Reading antibody mutations against a DUF4145 domain

The target is a DUF4145 domain-containing protein from a Poribacteria bacterium, possibly just one domain of it.

Target: MEKTDTEKLEILLKHWIEHNEEHAKEFGEWAERVKTLGNIAVHDDIGKAVEKMREANEYLLKALMMLER

Starting antibody Fv: VH: EVQLVESGAEVVKPGASVKMSCKASGYTFNNYWTHWIKQTPGQGLEWIGAINLYNGDTSYTQKFKVKATLTSDKSSSTAYMQLSSLTSEDSAVYFCARYAFEDDILHVYWGQGTSVTVSS VL: DIVMTQSPASLTVSLGQRATISCRASKSVRDVGYNFLHWYQQRPGQPPKLLIYLASRLGSGVPARFNGSGSGTDFTLNIHPVEEEDAATYYCQHAGVSQRTFGSGTKLEIK

Predicted structure:
């Protein structure tokens, strides 16, 4: 029997949350490297992107918490 | 304000059935699921199951799949739980609850509880 | 199924002191970087009230003297300073998508 759409969505939400955190960590590492090279504007913009990705994960978490199957 | 109002206490005989209700009022729900929880002295809290008032979908803990039947009336925002073939082990307080995020904070709204006493 | 074990089953704490309540899960409740564990307070004659969600986040209107901590399988609820209104039973709960399991409860009395 195939997984229901709710079961599939649970798997996807968990995957998306983990994937976003992996990317946020990578972005943060590069922002710090750019800062040590004296490019503060780029550091600030990547830092904002990390902030927004983690905010997005809060909404994905809320969706996961409201999911029932 | 969000309120869950449950039906009144029941005293019933072994072998009978009982049907209780949980009416939601307040407003705009971003979650249509109403959950049911059993509380007994000494056994604590047990999650029974939930029903989606939008479409009637149900979810049950295995222990309660035969004992409990969840139904709903979407137009009145009311969830129902019927317990069948009652025994003394079914004597408990039964709560309904609903979960919601408001301003990014989790809220759980509970009914006042329905007391069921199974007595010979 | 995950078993949630609370200790102690009851405790008595003097007004103004610290109450510490433990909850242990038979399997980790940590998933995708979050701990899916809630704490509830139930005063006599009342329904439960959400106190802490996701191990450490305060529920709405919950005072900061309540503090949740822990990760994975071991969790703690601290109440400091304890006030008279805190006399209640406290439950932890694993809040999974398909499984919601409560701990056995801890009764707090104030002397």
């Amino acid at each position: 029997m195939e997984k229901t759409d709710t079961e599939k969505l649970e798997i996807l939400l968990k995957h998306w949350i983990e994937h976003n955190e992996e990317h946020a960590k990578e972005f943060g590492e590069w922002a710090e490297r750019v800062k040590t090279l004296g490019n503060i504007a780029v550091h600030d913009d990547i830092g904002k992107a990390v902030e927004k990705m983690r905010e997005a994960n809060e909404y994905l978490l809320k969706a996961l918490m409201m999911l029932e199957r | 304000e969000v309120q869950l109002v449950e039906s009144g206490a029941e005293v019933v005989k072994p072998g009978a059935s009982v049907k209780m209700s949980c009416k939601a009022s307040g407003y705009t729900f971003n979650n249509y699921w109403t959950h049911w929880i059993k509380q007994t002295p000494g056994q604590g809290l047990e999650w029974i199951g939930a029903i989606n008032l939008y479409n009637g979908d149900t979810s049950y803990t295995q222990k309660f799949k035969v004992k409990a039947t969840l139904t709903s009336d979407k137009s009145s925002s009311t969830a129902y739980m019927q317990l069948s073939s009652l025994t003394s082990e079914d004597s408990a307080v039964y709560f309904c609850a609903r979960y919601a995020f408001e301003d990014d904070i989790l809220h759980v709204y509970w009914g006042q509880g329905t007391s069921v006493t199974v007595s010979s | 199924d995950i078993v949630m074990t609370q200790s102690p089953a009851s405790l008595t704490v003097s007004l103004g002191q610290r109450a510490t309540i433990s909850c242990r899960a038979s399997k980790s409740v940590r998933d995708v970087g979050y701990n899916f564990l809630h704490w509830y307070q139930q005063r006599p004659g009342q329904p439960p009230k959400l106190l802490i969600y996701l191990a450490s986040r305060l529920g709405s209107g919950v005072p900061a003297r309540f503090n949740g901590s822990g990760s994975g399988t071991d969790f703690t609820l601290n109440i400091h300073p304890v006030e008279e209104e805190d006399a209640a039973t406290y439950y932890c709960q694993h809040a999974g998508v398909s499984q919601r399991t409560f701990g056995s409860g801890t009764k707090l009395e104030i002397k």

The site combines a helical surface, including target Lys14, Ile17, Glu18, Glu58, Leu61, Lys62, Met65 and Met66, with a tail ending in Glu68 and Arg69. Numbering is sequential along each chain, and antibody residues are marked heavy or light. Every structure and effect here is computed, not measured. Each variant is built on and compared with the current lead, initially the starting antibody.

Problem: Is heavy N31I/F101V with light Y53F likely to gain or lose affinity?

Solution: It is likely to lose a great deal, and no reliable complex emerges. In the lead, heavy Phe101 in CDR-H3 covers target Lys62, Met65 and Met66, heavy Asn31 touches Met66, and light framework Tyr53 grazes Met65. Valine may be too short to replace the ring, though the three mutations cannot be separated.

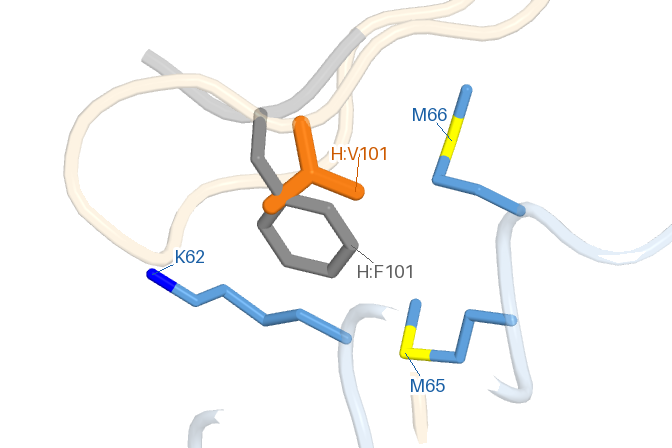
Heavy F101V beside target Lys62, Met65 and Met66, with the old side chain gray, the new one orange and target residues blue. Each close-up shows one of several predicted models, with close polar atoms joined by dashes; a bond that most other predictions lack is treated as absent in the text.

Problem: Does heavy D104Y with light V32W/L54M/S98D make the antibody stick better?

Solution: No, predicted binding is far worse, with no trustworthy pose. Tyrosine cannot keep heavy Asp104's salt bridge to target Lys62. Tryptophan may also crowd the spot where light Val32, in CDR-L1, meets target Lys14, Ile17 and Glu18.

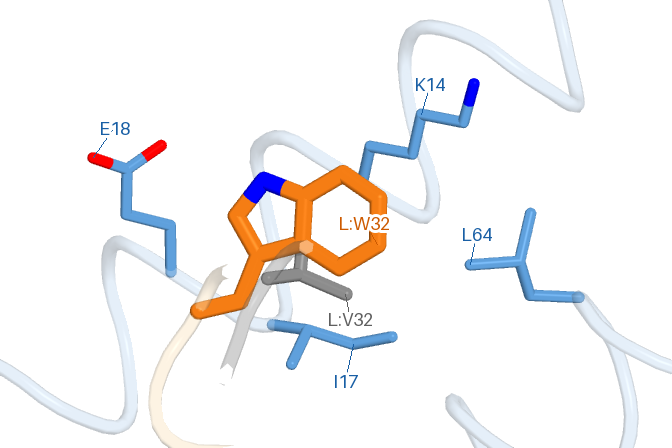
Light V32W near target Lys14, Ile17, Glu18 and Leu64.

Problem: What happens to binding with heavy S59D/Y99M/D104L and light L54G?

Solution: Predicted binding deteriorates sharply, and the model cannot place the antibody with confidence. The charge facing target Lys62 is again removed, while glycine strips away light Leu54's CDR-L2 contact with target Leu61 and Met65. Either could be costly, as could altering heavy Ser59, which hydrogen-bonds to the target Arg69 backbone.

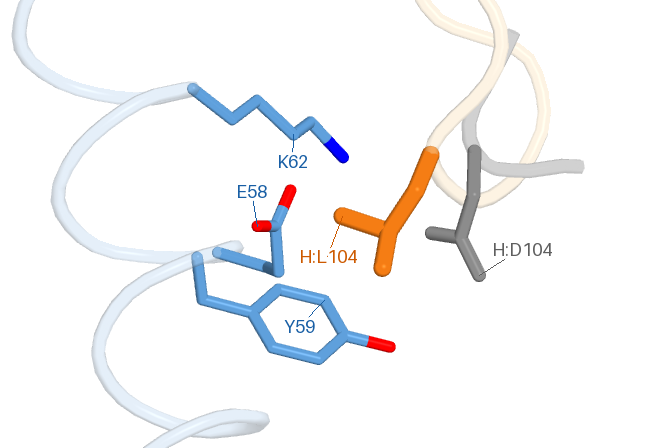
Heavy D104L near target Glu58, Tyr59 and Lys62.

Problem: Is heavy Y99M/A100P with light R100W likely to gain or lose affinity?

Solution: It is likely to lose affinity. Heavy Tyr99 in CDR-H3 rests on target Met66, but neither new heavy residue holds a contact. In CDR-L3, tryptophan gives up light Arg100's salt bridge to target Glu68 and only brushes Arg69. Heavy Trp33 and His35 also let go of Glu68, and new packing elsewhere apparently fails to compensate.

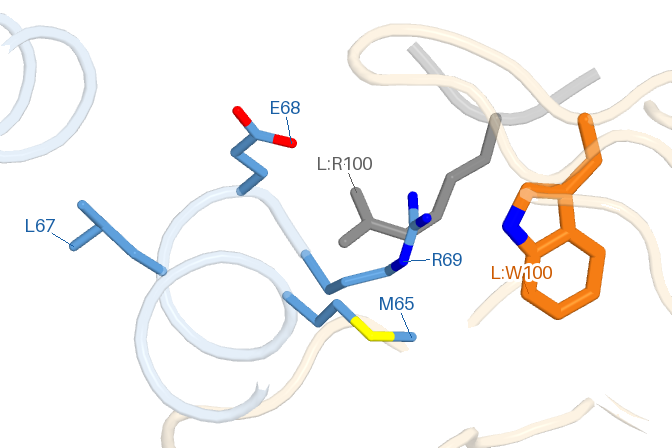
Light R100W near target Met65, Leu67, Glu68 and Arg69.

Problem: Does heavy Y54E/Y99L with light D31E/R100K improve binding?

Solution: No, predicted binding stays roughly where it was, and the lead stands. Heavy Leu99 still meets target Met66, and heavy position 54 remains out of contact. Light Glu31 keeps the CDR-L1 salt bridge to target Lys14 without aspartate's closeness to the like-charged Glu18. Light Lys100 loses the Glu68 bridge, which is therefore either dispensable or offset here.

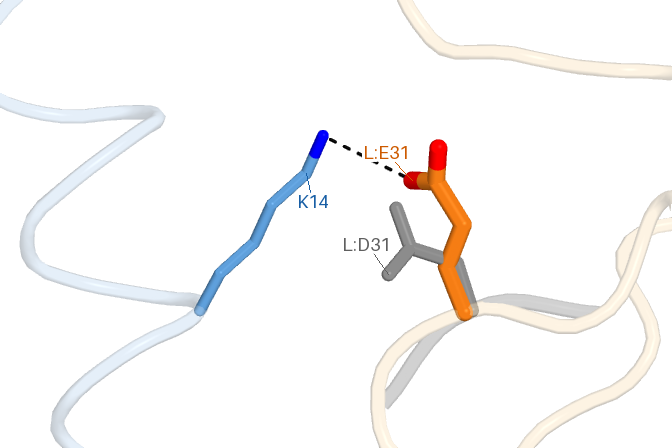
Light D31E beside target Lys14.

Problem: What happens to binding with heavy D104E and light V97R/S98D/R100N?

Solution: Binding probably deteriorates. Heavy Glu104 preserves the bridge to target Lys62. In CDR-L3, light Arg97 pairs with target Glu10 but abandons valine's packing on Leu64 and Arg69. Light Asp98 and Asn100 only skim Arg69, and both the Glu68 bridge and heavy Ser59's hydrogen bond disappear. A new salt bridge need not mean a better interface.

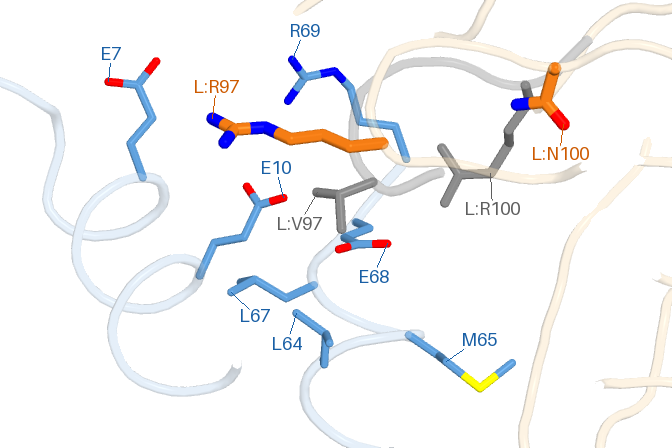
Light V97R/R100N near target Glu10, Leu64, Glu68 and Arg69.

Problem: Is heavy L106I with light D31T/V97Y/R100Y likely to gain or lose affinity?

Solution: A large loss is likely, with no dependable pose. Light Thr31 and Tyr100 lack the charges that paired with target Lys14 and Glu68, and two new rings may overfill the space beside the tail. Heavy Leu106 had only marginal contact to lose.

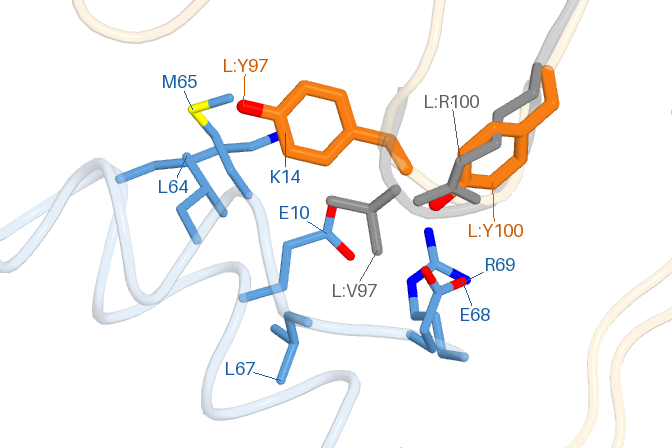
Light V97Y/R100Y laid onto the earlier design's pose, near target Glu10, Leu64, Glu68 and Arg69.

Problem: Does heavy F101Y with light D31S/Y34L/V97I make the antibody stick better?

Solution: No, predicted binding is much worse, and no convincing complex forms. The mutations look mild, but they remove the acid facing target Lys14, take light Tyr34's ring off Leu61, and add a hydroxyl to the heavy-chain ring lying on Met65 and Met66. Which matters most is unresolved.

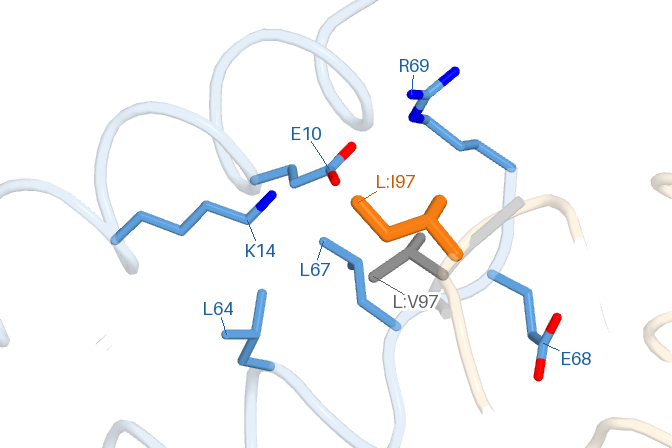
Light V97I laid onto the earlier design's pose, near target Glu10, Leu64, Glu68 and Arg69.

Problem: What happens to binding with heavy N31S/Y32N and light V32I/R100K?

Solution: Binding probably improves, and this variant becomes the current lead. In CDR-H1, heavy Ser31 hydrogen-bonds to target Glu68, whereas asparagine touched Met66. Heavy Trp33 gains a hydrogen bond to the Leu67 backbone and packing on Arg69, while heavy Tyr99 shifts from Met66 to Glu68. Light Ile32 keeps valine's partners with a little more nonpolar surface. Heavy Asn32 and light Lys100 make no lasting contact. A better hold on the tail is a plausible explanation, but credit belongs to the whole set.

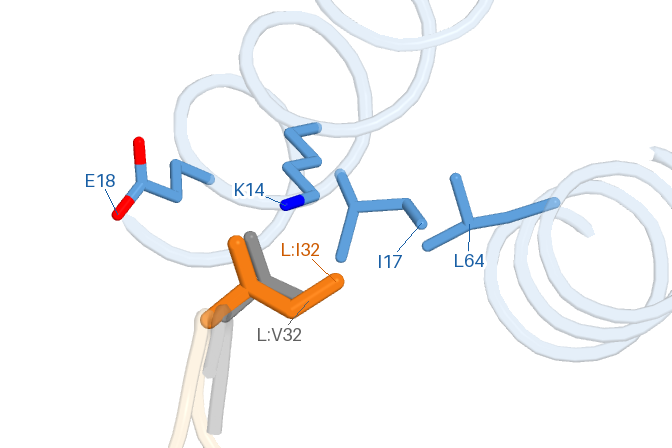
Light V32I near target Lys14, Ile17, Glu18 and Leu64.

Problem: Is heavy S31T with light L54V/R57L likely to gain or lose affinity?

Solution: It is likely to lose heavily. Light Val54 still reaches target Met65, but leucine cannot replace light Arg57's CDR-L2 salt bridge to Glu58. Heavy Thr31 drops the hydrogen bond to Glu68, and heavy Trp33 releases Leu67 and Arg69. Polar anchors vanish in separate parts of the site.

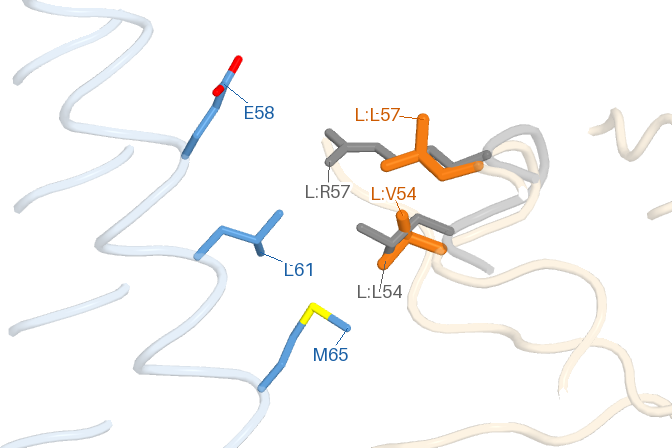
Light L54V/R57L near target Glu58, Leu61 and Met65.

Problem: Does light F36L/L54I/V97W/S98R improve binding?

Solution: No, it is predicted to weaken it. Light Trp97 spreads over target Lys14, Leu64, Met65 and Glu68 but loses valine's backbone hydrogen bond with Arg69. Light Arg98 leaves Arg69 to pair with Glu10. Light Ile54 keeps Met65, while light Leu36 loses phenylalanine's contact with Leu61. Heavy Ser31 and His35 also lose hydrogen bonds to Glu68, so the added bulk may be displacing the tail.

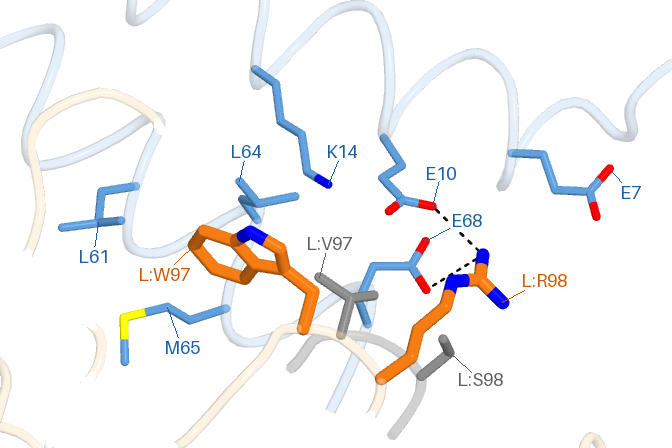
Light V97W/S98R near target Glu10, Lys14, Leu64, Met65 and Glu68.

Problem: What happens to binding with light I32V/V97I/S98D?

Solution: Binding probably deteriorates. Light Val32 keeps the same partners. Light Ile97 touches target Glu10 and Glu68 but gives up Leu64 and the Arg69 backbone bond. Light Asp98 merely grazes Arg69, where serine had packed, and heavy Ser31 and His35 lose their hydrogen bonds to Glu68. Nearby opposite charges do not necessarily pair.

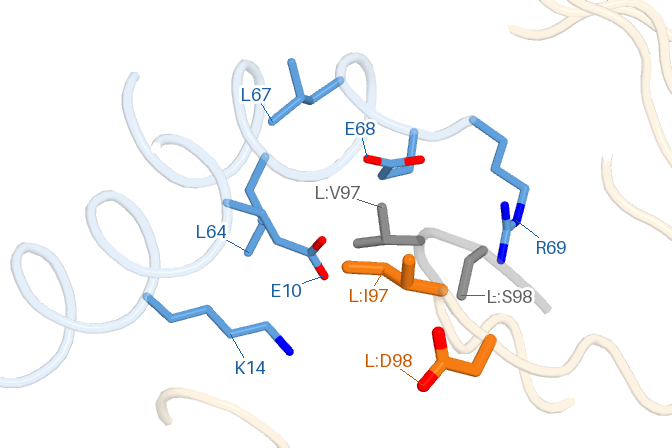
Light V97I/S98D near target Glu10, Leu64, Glu68 and Arg69.

Problem: Is light I32E/Y34L/S98W likely to gain or lose affinity?

Solution: A steep loss is likely, and the pose becomes unreliable. Light Glu32 would put a negative charge against nonpolar target Ile17 and acidic Glu18. Light Tyr34's ring again leaves Leu61, and tryptophan may be too large for serine's place beside Arg69.

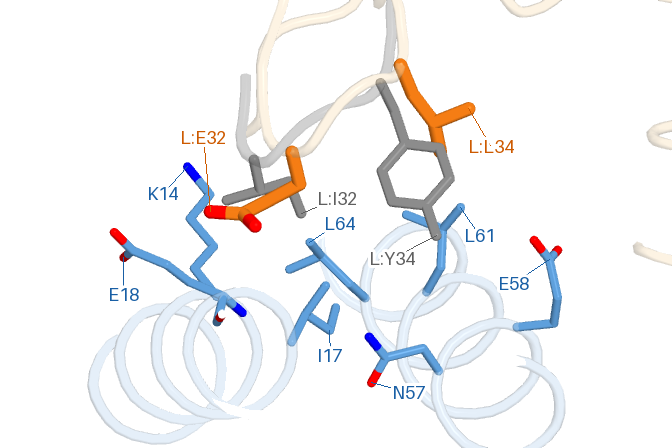
Light I32E/Y34L near target Lys14, Ile17, Glu18, Glu58 and Leu61.

Problem: Does heavy N30V with light I32V/R57W make the antibody stick better?

Solution: No, predicted binding is far worse. Heavy position 30 loses only a glancing touch on target Met66, and light Val32 retains its partners. Light Trp57, however, makes no stable contact in place of the Glu58 salt bridge, while heavy Ser31 and Trp33 lose their hydrogen bonds to the target. Both replacements of light Arg57 accompany large losses, suggesting that its charge matters.

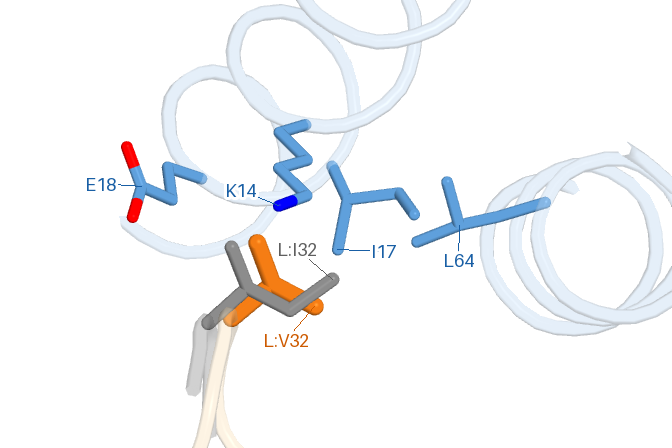
Light I32V near target Lys14, Ile17, Glu18 and Leu64.

Problem: What happens to binding with heavy Y99L and light V97P/S98D?

Solution: Binding probably improves, making this the current lead. Heavy Leu99 settles on target Met66, a good nonpolar match, whereas tyrosine lay on Glu68. Light Pro97 trades valine's contacts with Glu10, Leu64 and Arg69 for packing on Glu68, and light Asp98 now forms a salt bridge with Arg69. Heavy Ser31 switches its hydrogen bond from Glu68 to the Met66 backbone, and heavy His35 moves from Glu68 to Arg69. Aspartate formed no such bridge beside arginine or isoleucine at light position 97, so proline may shape the loop to aim it, though no variant isolates this.

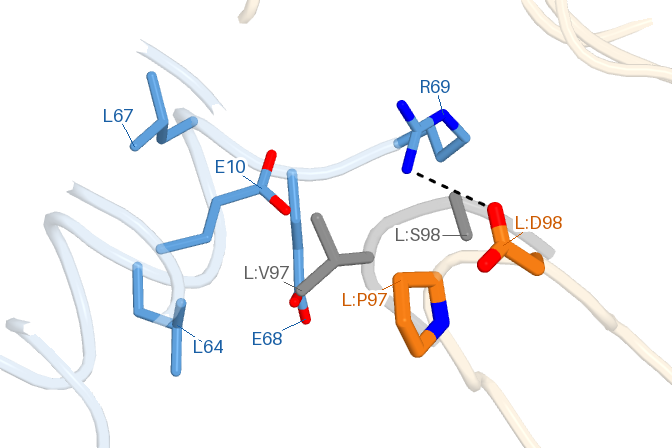
Light V97P/S98D near target Glu10, Leu64, Glu68 and Arg69.

This lead is the best design overall, carrying heavy N31S/Y32N/Y99L and light V32I/V97P/S98D/R100K. It is predicted to bind far better than the start, with moderate confidence in the modelled interface.

Final design: VH: EVQLVESGAEVVKPGASVKMSCKASGYTFNSNWTHWIKQTPGQGLEWIGAINLYNGDTSYTQKFKVKATLTSDKSSSTAYMQLSSLTSEDSAVYFCARLAFEDDILHVYWGQGTSVTVSS VL: DIVMTQSPASLTVSLGQRATISCRASKSVRDIGYNFLHWYQQRPGQPPKLLIYLASRLGSGVPARFNGSGSGTDFTLNIHPVEEEDAATYYCQHAGPDQKTFGSGTKLEIK

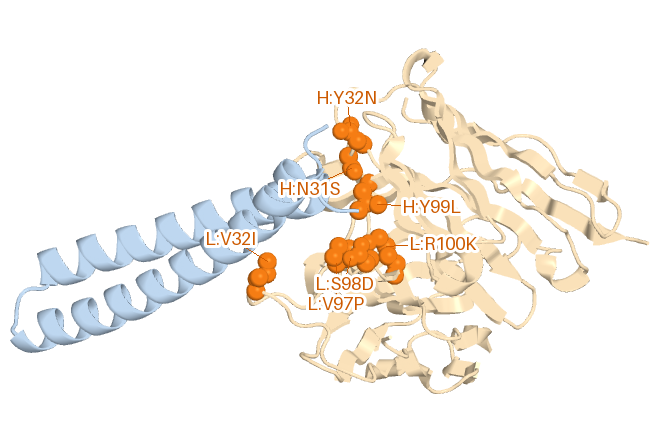
The final complex, with the target pale blue, the antibody pale orange and side chains that differ from the start as orange spheres.

What does this target want? Because mutations come in groups, the preferences are inferred. On the helices, the predictions favor nonpolar cover: heavy Phe101 and Leu99 on the methionines, light Leu54 on Met65, the rings of light Tyr34 and Phe36 on Leu61, and light Ile32 on Ile17. Around these they favor complementary charges, with acids at light 31 and heavy 104 for target Lys14 and Lys62, and arginine at light 57 for Glu58.

Toward the tail, they favor a small hydrogen-bonding serine at heavy 31, heavy Trp33 against Leu67 through Arg69, and light Pro97 with Asp98 facing Arg69. Light 100 can be lysine, without a bridge to Glu68. The predictions argue against neutralizing the charges that face the helices, shrinking the aromatic contacts, putting an acid or tryptophan at light 32, and loading CDR-L3 with bulky side chains.